The target was a bacterial lipoyl-binding domain-containing protein.

Target sequence: MSEEIKSPTFPESVADGTIANWVKKEGEAVSQDEVIAEIETDKVVLEVLAPSDGKISKIHKNEGDTVLSAELIGEFISGDSEELKTQTVEEEKPKETATDLESSQDNW

Starting binder sequence: SRYYYLYVLRMLRRELREVYYRYGGYYARMVMYYILYRLPMSPEMKNKLENIMEKLFEKLAAEN

Structure prediction before any mutation:
């Protein structure tokens, strides 16, 4: 599946940032929540995290480019996950989302 | 280290944008080169910072 990679939401005191590094390259496999880029601002470094297991399919904003809060900076292909291989039964649909317990609760 | 690189980039971004607005792109580049030449970091890292700052200056020039 193709998804958009966006810069994170910036703190209110930060107007823009500069892409300091692309930690991962186009076509490089990544895991969910892995840092794929770093954005330098006047106050803090912001990290861009992979939204899922997958790979970067296209980079729209290169190192040194200025980016805004929640701006499109690249494209991502998800679904090529080792997690799919580790499900216990190779079913065409996720069998039940959980086979053990119902622990989804609204309170905490 | 990576943190030193990020710190230097933050400082350059903040300070040289101000210099650019006050004194123009020629002077901002002169200040940039003066700073980069004196910093204790590898030539590769200095080149990366220079390229990033040049993109910033080009964007500022396009907005004026």
């Amino acid at each position: 599946m193709s998804e958009e990679i966006k810069s994170p939401t910036f703190p209110e005191s930060v107007a823009d940032g500069t892409i300091a590094n692309w930690v991962k390259k186009e076509g490089e496999a990544v895991s969910q929540d892995e840092v794929i880029a770093e954005i330098e601002t006047d106050k803090v470094v912001l990290e861009v995290l992979a939204p899922s297991d997958g790979k970067i399919s296209k980079i729209h904003k290169n190192e040194g480019d200025t980016v805004l809060s929640a701006e499109l900076i690249g494209e991502f292909i998800s679904g090529d996950s080792e997690e799919l291989k580790t499900q216990t039964v190779e079913e065409e649909k996720p069998k039940e989302t959980a086979t053990d317990l119902e622990s989804s609760q609204d309170n905490w | 280290s990576r943190y030193y690189y990020l710190y230097v980039l933050r400082m350059l971004r903040r300070e040289l944008r101000e210099v650019y607005y006050r004194y123009g792109g020629y002077y901002a580049r002169m200040v940039m080169y003066y700073i980069l030449y004196r910093l204790p970091m590898s030539p590769e890292m200095k080149n990366k910072l220079e390229n990033i700052m040049e993109k910033l200056f080009e964007k500022l020039a396009a907005e004026n």

All structures and binding outcomes here came from computational prediction, not from laboratory experiments.

## Design 1

The binder's Arg2 went to Lys, Lys55 to Arg and Lys59 to His. On the target, Arg2 had paired with Glu38, Lys55 had contacted Glu63, Gly64 and Asp65, and Lys59 had rested against Thr66. Put simply, the substitutions made the binder stick more tightly in the prediction, and this design became the incumbent, the best so far.

All those contacts survived, and binder Arg14 gained a hydrogen bond to the target's Asp42 backbone. No single substitution could be credited.

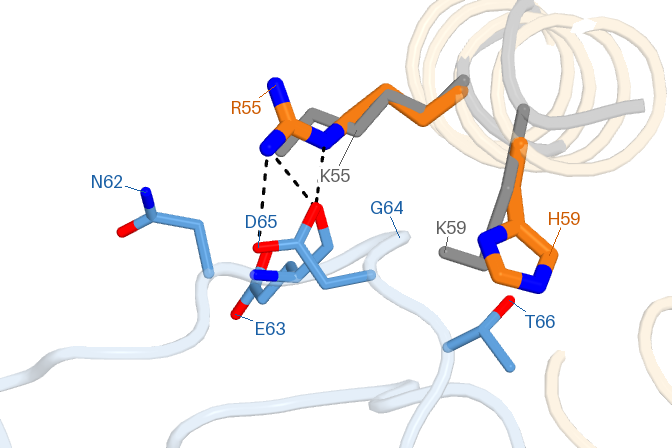
Lys55 to Arg and Lys59 to His beside target Glu63 through Thr66, with old side chains gray, new ones orange and target residues blue. Here and below, any dashes link polar atoms that lie close in one sampled model; the text goes by what most predictions agree on, which may be fewer bonds.

## Design 2

Leu56, in the binder's third helix, went to Phe. It had grazed target Thr18, Gly64 and Thr66. The predicted effect on binding was favorable, and Phe56 was kept.

The ring only brushed target Asp16 and Thr66, but binder Arg17 gained a salt bridge to target Asp42, and binder His59 a hydrogen bond to target Asp16. Some contacts near the binder's N-terminus lapsed. The bulkier residue may have helped indirectly, by reseating the helices.

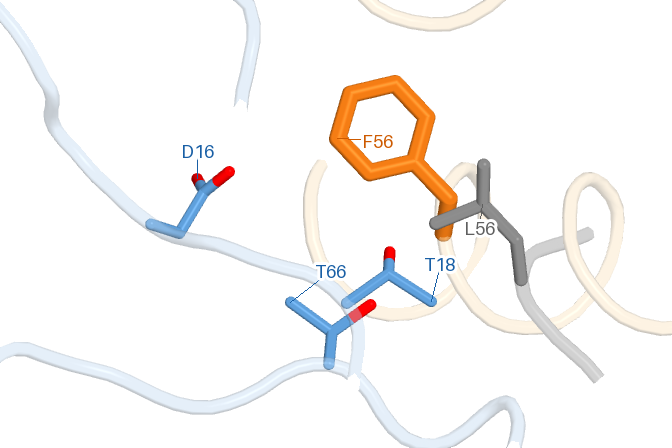
Leu56 to Phe near target Asp16, Thr18 and Thr66.

## Design 3

Tyr5, in the first helix and lightly touching target Ala20, went to Gln. Predicted affinity fell sharply, and the incumbent stayed.

Gln5 found no stable partner, and binder Lys48 lost its salt bridge to target Glu63. The ring may have helped seat the helix, though its slight contact hardly explained so large a loss.

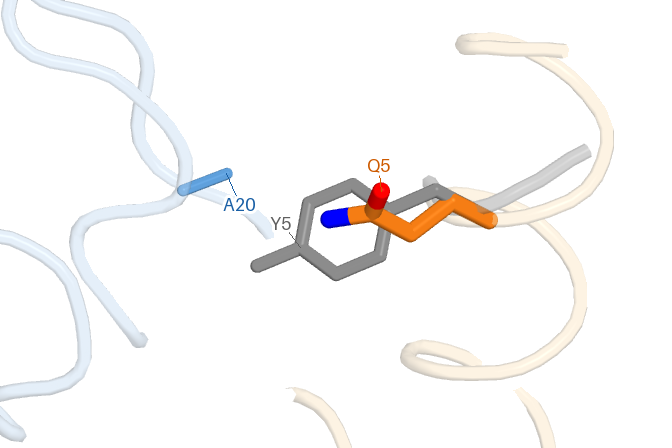
Tyr5 to Gln near target Ala20.

## Design 4

Arg10 went to Lys, Arg17 to Tyr and Phe56 to Tyr. Arg10 had lain against the target's Asp42–Val44 loop, forming a salt bridge with Glu40 and a hydrogen bond to the Lys43 backbone. Arg17 had bridged target Asp16 and Asp42, while Phe56 made only glancing contact. This form was predicted to grip far less tightly and was dropped.

No reliable binding pose emerged. Lysine retains charge but lacks arginine's flat, multi-donor guanidinium group, which may have mattered, as may the charge lost at position 17.

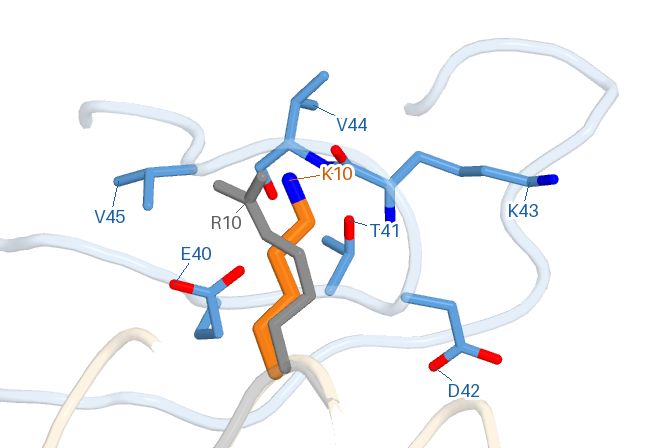
Arg10 to Lys, superposed beside target Glu40 through Val45.

## Design 5

Arg13 went to Ser and the binder's Glu63 to Tyr. Arg13 had formed salt bridges with target Asp16 and Asp42, hydrogen-bonded to Thr18 and the Asp16 backbone, and lain against Gly17 and Thr41. Binder Glu63 had sat near the like-charged target Asp16. Put simply, the modelled binder stuck far less tightly, so the incumbent stood.

The complex could not be placed confidently. Any relief of repulsion was probably outweighed by serine's inability to span the two acidic loops.

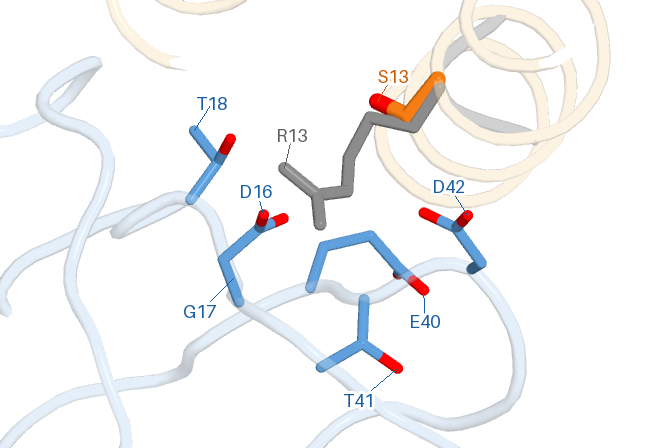
Arg13 to Ser, superposed near target Asp16, Thr18 and Asp42.

## Design 6

Arg13 went to Ala, Arg17 to Ile and Phe56 to Ser. Both arginines had paired with target Asp16 and Asp42, and Phe56 had skimmed the surface. The computed verdict on binding was strongly unfavorable, and nothing was kept.

The pose was again uncertain, plausibly because both aspartates had lost their charged partners.

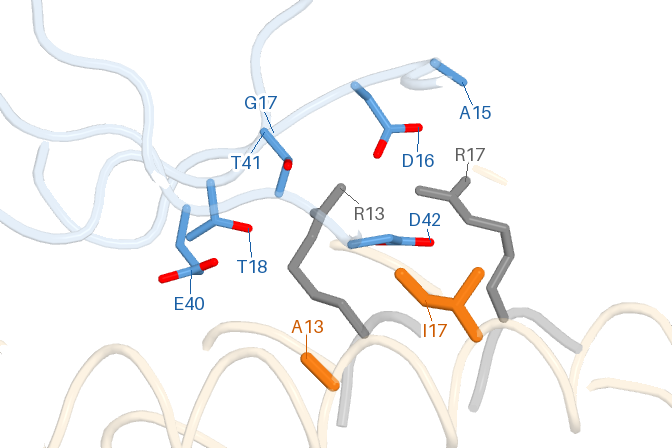
Arg13 to Ala and Arg17 to Ile, superposed near target Asp16 and Asp42.

## Design 7

Leu9, which lay against target Thr18 and Glu40, went to Ile, and Arg10, Glu40's salt-bridge partner, went to Val. Expected affinity dropped steeply, leaving the incumbent in place.

No dependable pose was found. Valine cannot supply arginine's polar contacts, and two adjacent beta-branched residues may also have strained the helix.

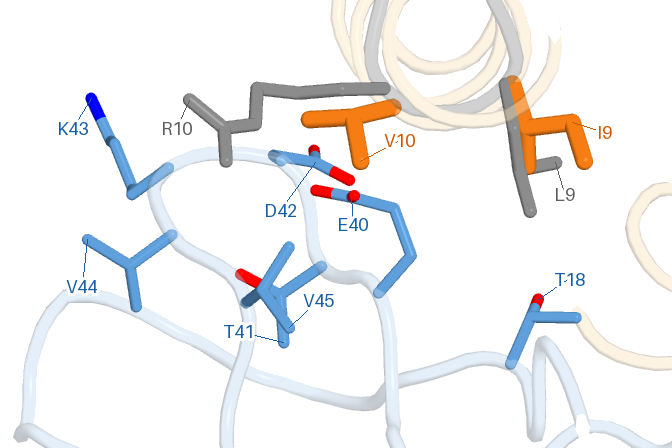
Leu9 to Ile and Arg10 to Val, superposed near target Thr18 and Glu40.

## Design 8

Leu9 went to Ile, Arg10 to Asn and Arg17 to Gln, at positions that had contacted target Thr18, Glu40 and both acidic loops. This form had a much weaker predicted grip and was set aside.

Its placement was unresolved. Amides can donate hydrogen bonds, but shorter, neutral side chains were probably poor matches for these carboxylates.

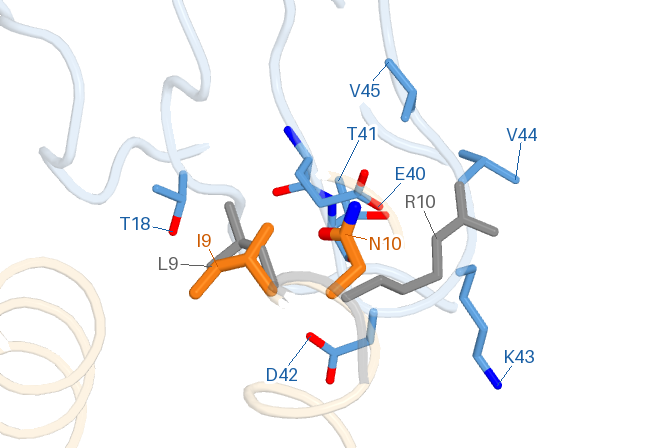
Leu9 to Ile and Arg10 to Asn, superposed near target Thr18 and Glu40.

## Design 9

Glu18 and Tyr21 in the first helix and Tyr37 in the second each went to Arg. None had consistently touched the target. Put simply, the binder was predicted to stick more tightly, and it became the incumbent.

The new arginines made no lasting contacts either, but binder Tyr5 and Leu9 settled against target Ala20, with Tyr5 hydrogen-bonding to its backbone. Extra positive charge may have suited this acidic target from a distance.

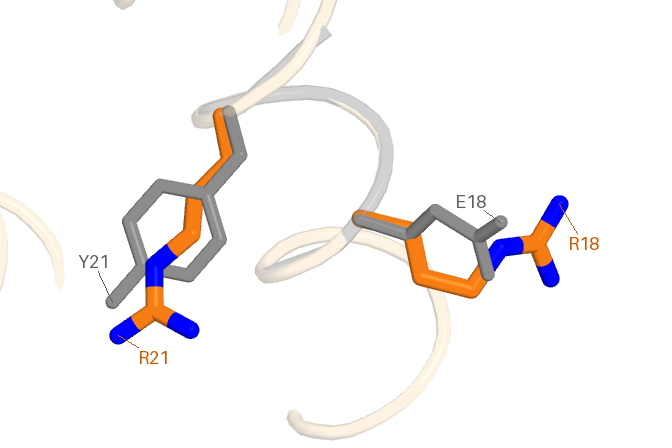
Glu18 to Arg and Tyr21 to Arg, superposed, with no target residue close enough to draw.

## Design 10

Lys2 went to Arg, Met30 to Arg and His59 to Lys. Lys2 had paired with target Glu38, Met30 had no regular partner, and His59 had hydrogen-bonded to target Asp16 and touched Thr66. The predicted effect on binding was very unfavorable, so the design was discarded.

Arg2 kept the salt bridge, but Lys59 held only the Thr66 contact. Losing Asp16 may have hurt, or Arg30 may have disturbed the binder's fold. Added positive charge was evidently no guarantee.

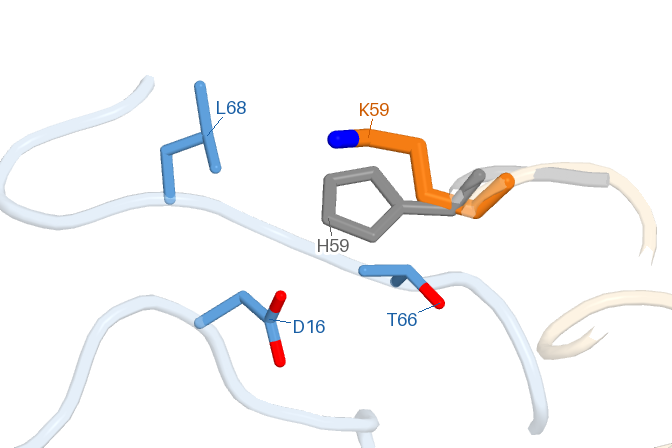
His59 to Lys near target Asp16, Thr66 and Leu68.

## Design 11

Arg10 went to Ile, Arg17 to Glu and Arg55 to Ile. They had formed salt bridges with target Glu40, the Asp16/Asp42 pair and Asp65, respectively. Modelled affinity plunged, and the incumbent remained.

No convincing pose resulted. Removing these charges and placing a carboxylate beside two aspartates likely spoiled the electrostatic match.

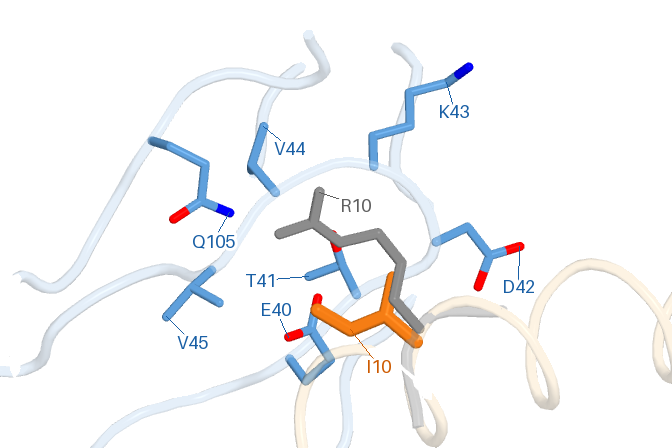
Arg10 to Ile, superposed beside target Glu40 through Val45.

## Design 12

Leu6 went to Lys, Tyr7 to His and Arg10 to Gly. Leu6 had grazed target Ala20, Asn21, Glu40 and Val45, Tyr7 had no steady partner, and Arg10 had held target Glu40 and the adjoining loop. This form was predicted to grip less tightly and was not kept.

Gly10 made only faint contact. Lys6 touched target Ala20 and took over the Glu38 salt bridge from binder Lys2. A nearby positive charge may explain why this loss was milder than in other designs lacking Arg10.

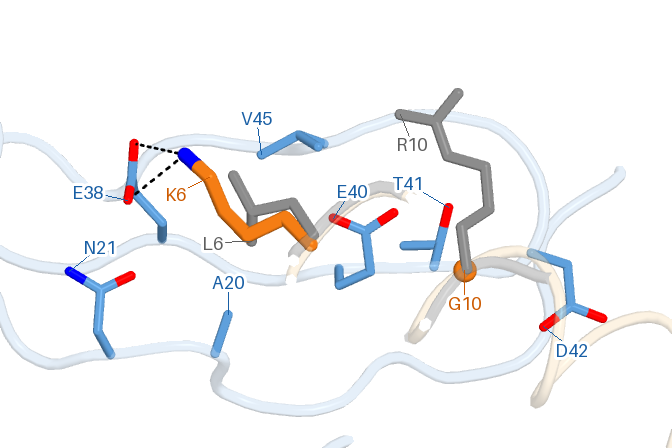
Leu6 to Lys and Arg10 to Gly near target Ala20, Glu38 and Glu40.

## Design 13

Lys2 went to Arg, Arg10 to Val and Met41 to Leu. The first two had paired with target Glu38 and Glu40, while Met41, in a binder loop, made no persistent contact. Put simply, the binder was expected to stick much less tightly, and the incumbent held.

The pose was unreliable. With the other substitutions conservative, losing Arg10 was the likeliest cause.

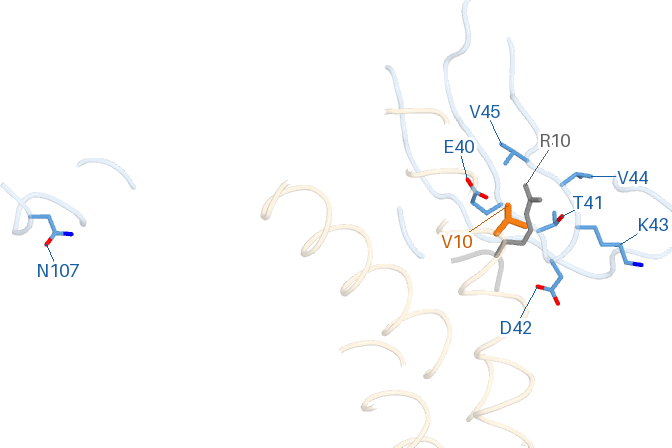
Arg10 to Val beside target Glu40 through Val45.

## Design 14

Lys2 went to Tyr, Leu9 to Asp and Arg10 to Glu. Lys2 had paired with target Glu38, Leu9 had covered target Thr18, Ala20 and Glu40, and Arg10 had also engaged Glu40. The computed call on binding was heavily unfavorable, and the design was dropped.

No clear docking arrangement appeared, probably in part because both new carboxylates would repel target Glu40.

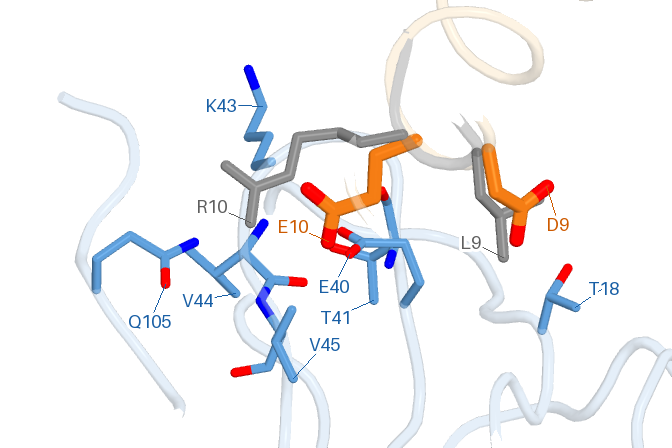
Leu9 to Asp and Arg10 to Glu, superposed near target Thr18 and Glu40.

## Design 15

Arg13 went to Tyr, Arg14 to Glu and Arg55 to Tyr. Arg13 had bridged target Asp16 and Asp42, Arg14 had leaned on Asp42, and Arg55 had held target Glu63 through Asp65. Predicted affinity fell a long way, so the incumbent stayed.

The pose was indeterminate. Tyrosine offers bulk without charge, and Glu14 probably added repulsion near target Asp42.

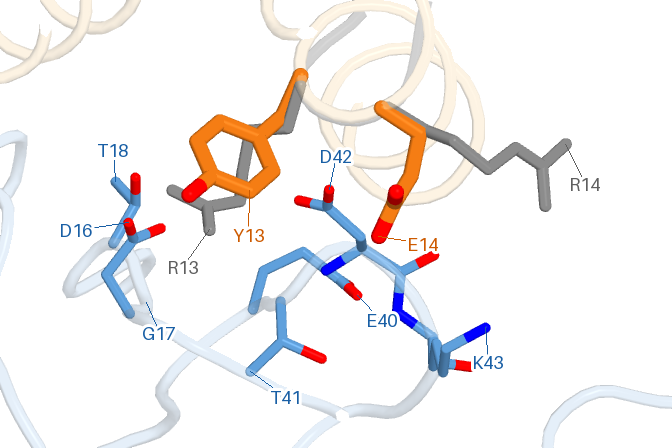
Arg13 to Tyr and Arg14 to Glu, superposed near target Asp16 and Asp42.

## Design 16

Lys2, paired with target Glu38, went to His, and Glu15, which had no steady partner, went to Ile. This form gripped more tightly in the prediction and became the incumbent.

His2 replaced the salt bridge with a hydrogen bond to target Glu38, while Ile15 stayed out of contact. Removing a negative charge may have helped, but the two effects could not be separated.

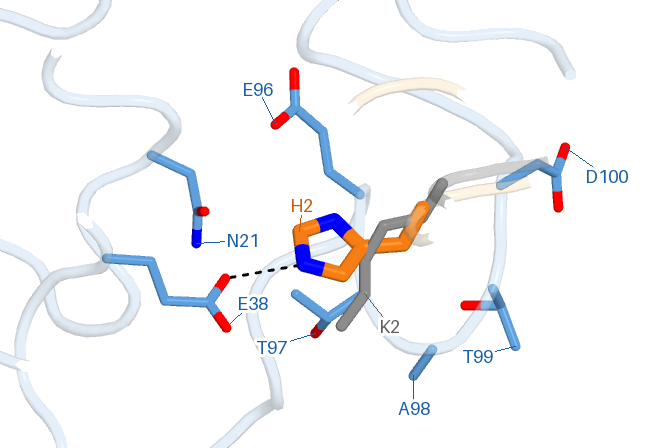
Lys2 to His near target Asn21 and Glu38.

## What the target wanted

Design 16 was the overall best, with a confidently modelled interface and far better predicted binding than the start.

Final binder sequence: SHYYYLYVLRMLRRILRRVYRRYGGYYARMVMYYILRRLPMSPEMKNKLENIMERFFEHLAAEN

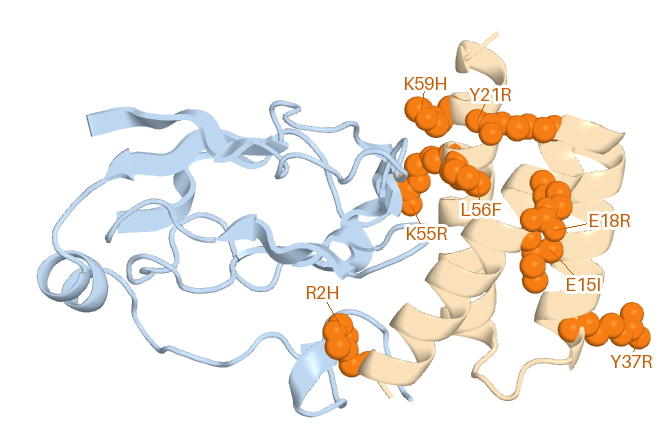
The final complex, with the target pale blue, the binder pale orange and side chains differing from the start as orange spheres.

The predictions favored an arginine-rich first helix: binder Arg10 against target Glu40 and the Lys43 backbone, Arg13 and Arg17 bridging target Asp16 and Asp42, and Arg14 beside Asp42. Every design replacing Arg10, Arg13 or Arg17 fared worse, though none changed one alone. Binder Tyr5 and Leu9 supplied aromatic and aliphatic packing around target Ala20, and position 2 offered a hydrogen-bond donor to target Glu38.

On the third helix, the favored designs placed Lys48 and Arg55 against target Glu63 and Asp65, Ile52 over target Gly64, and His59 beside target Asp16. Phe outperformed Leu at position 56.

The predictions argued against acidic side chains facing the target's carboxylates, against short or neutral replacements for the central arginines, and against trading Tyr5 for Gln, however slight its contact looked.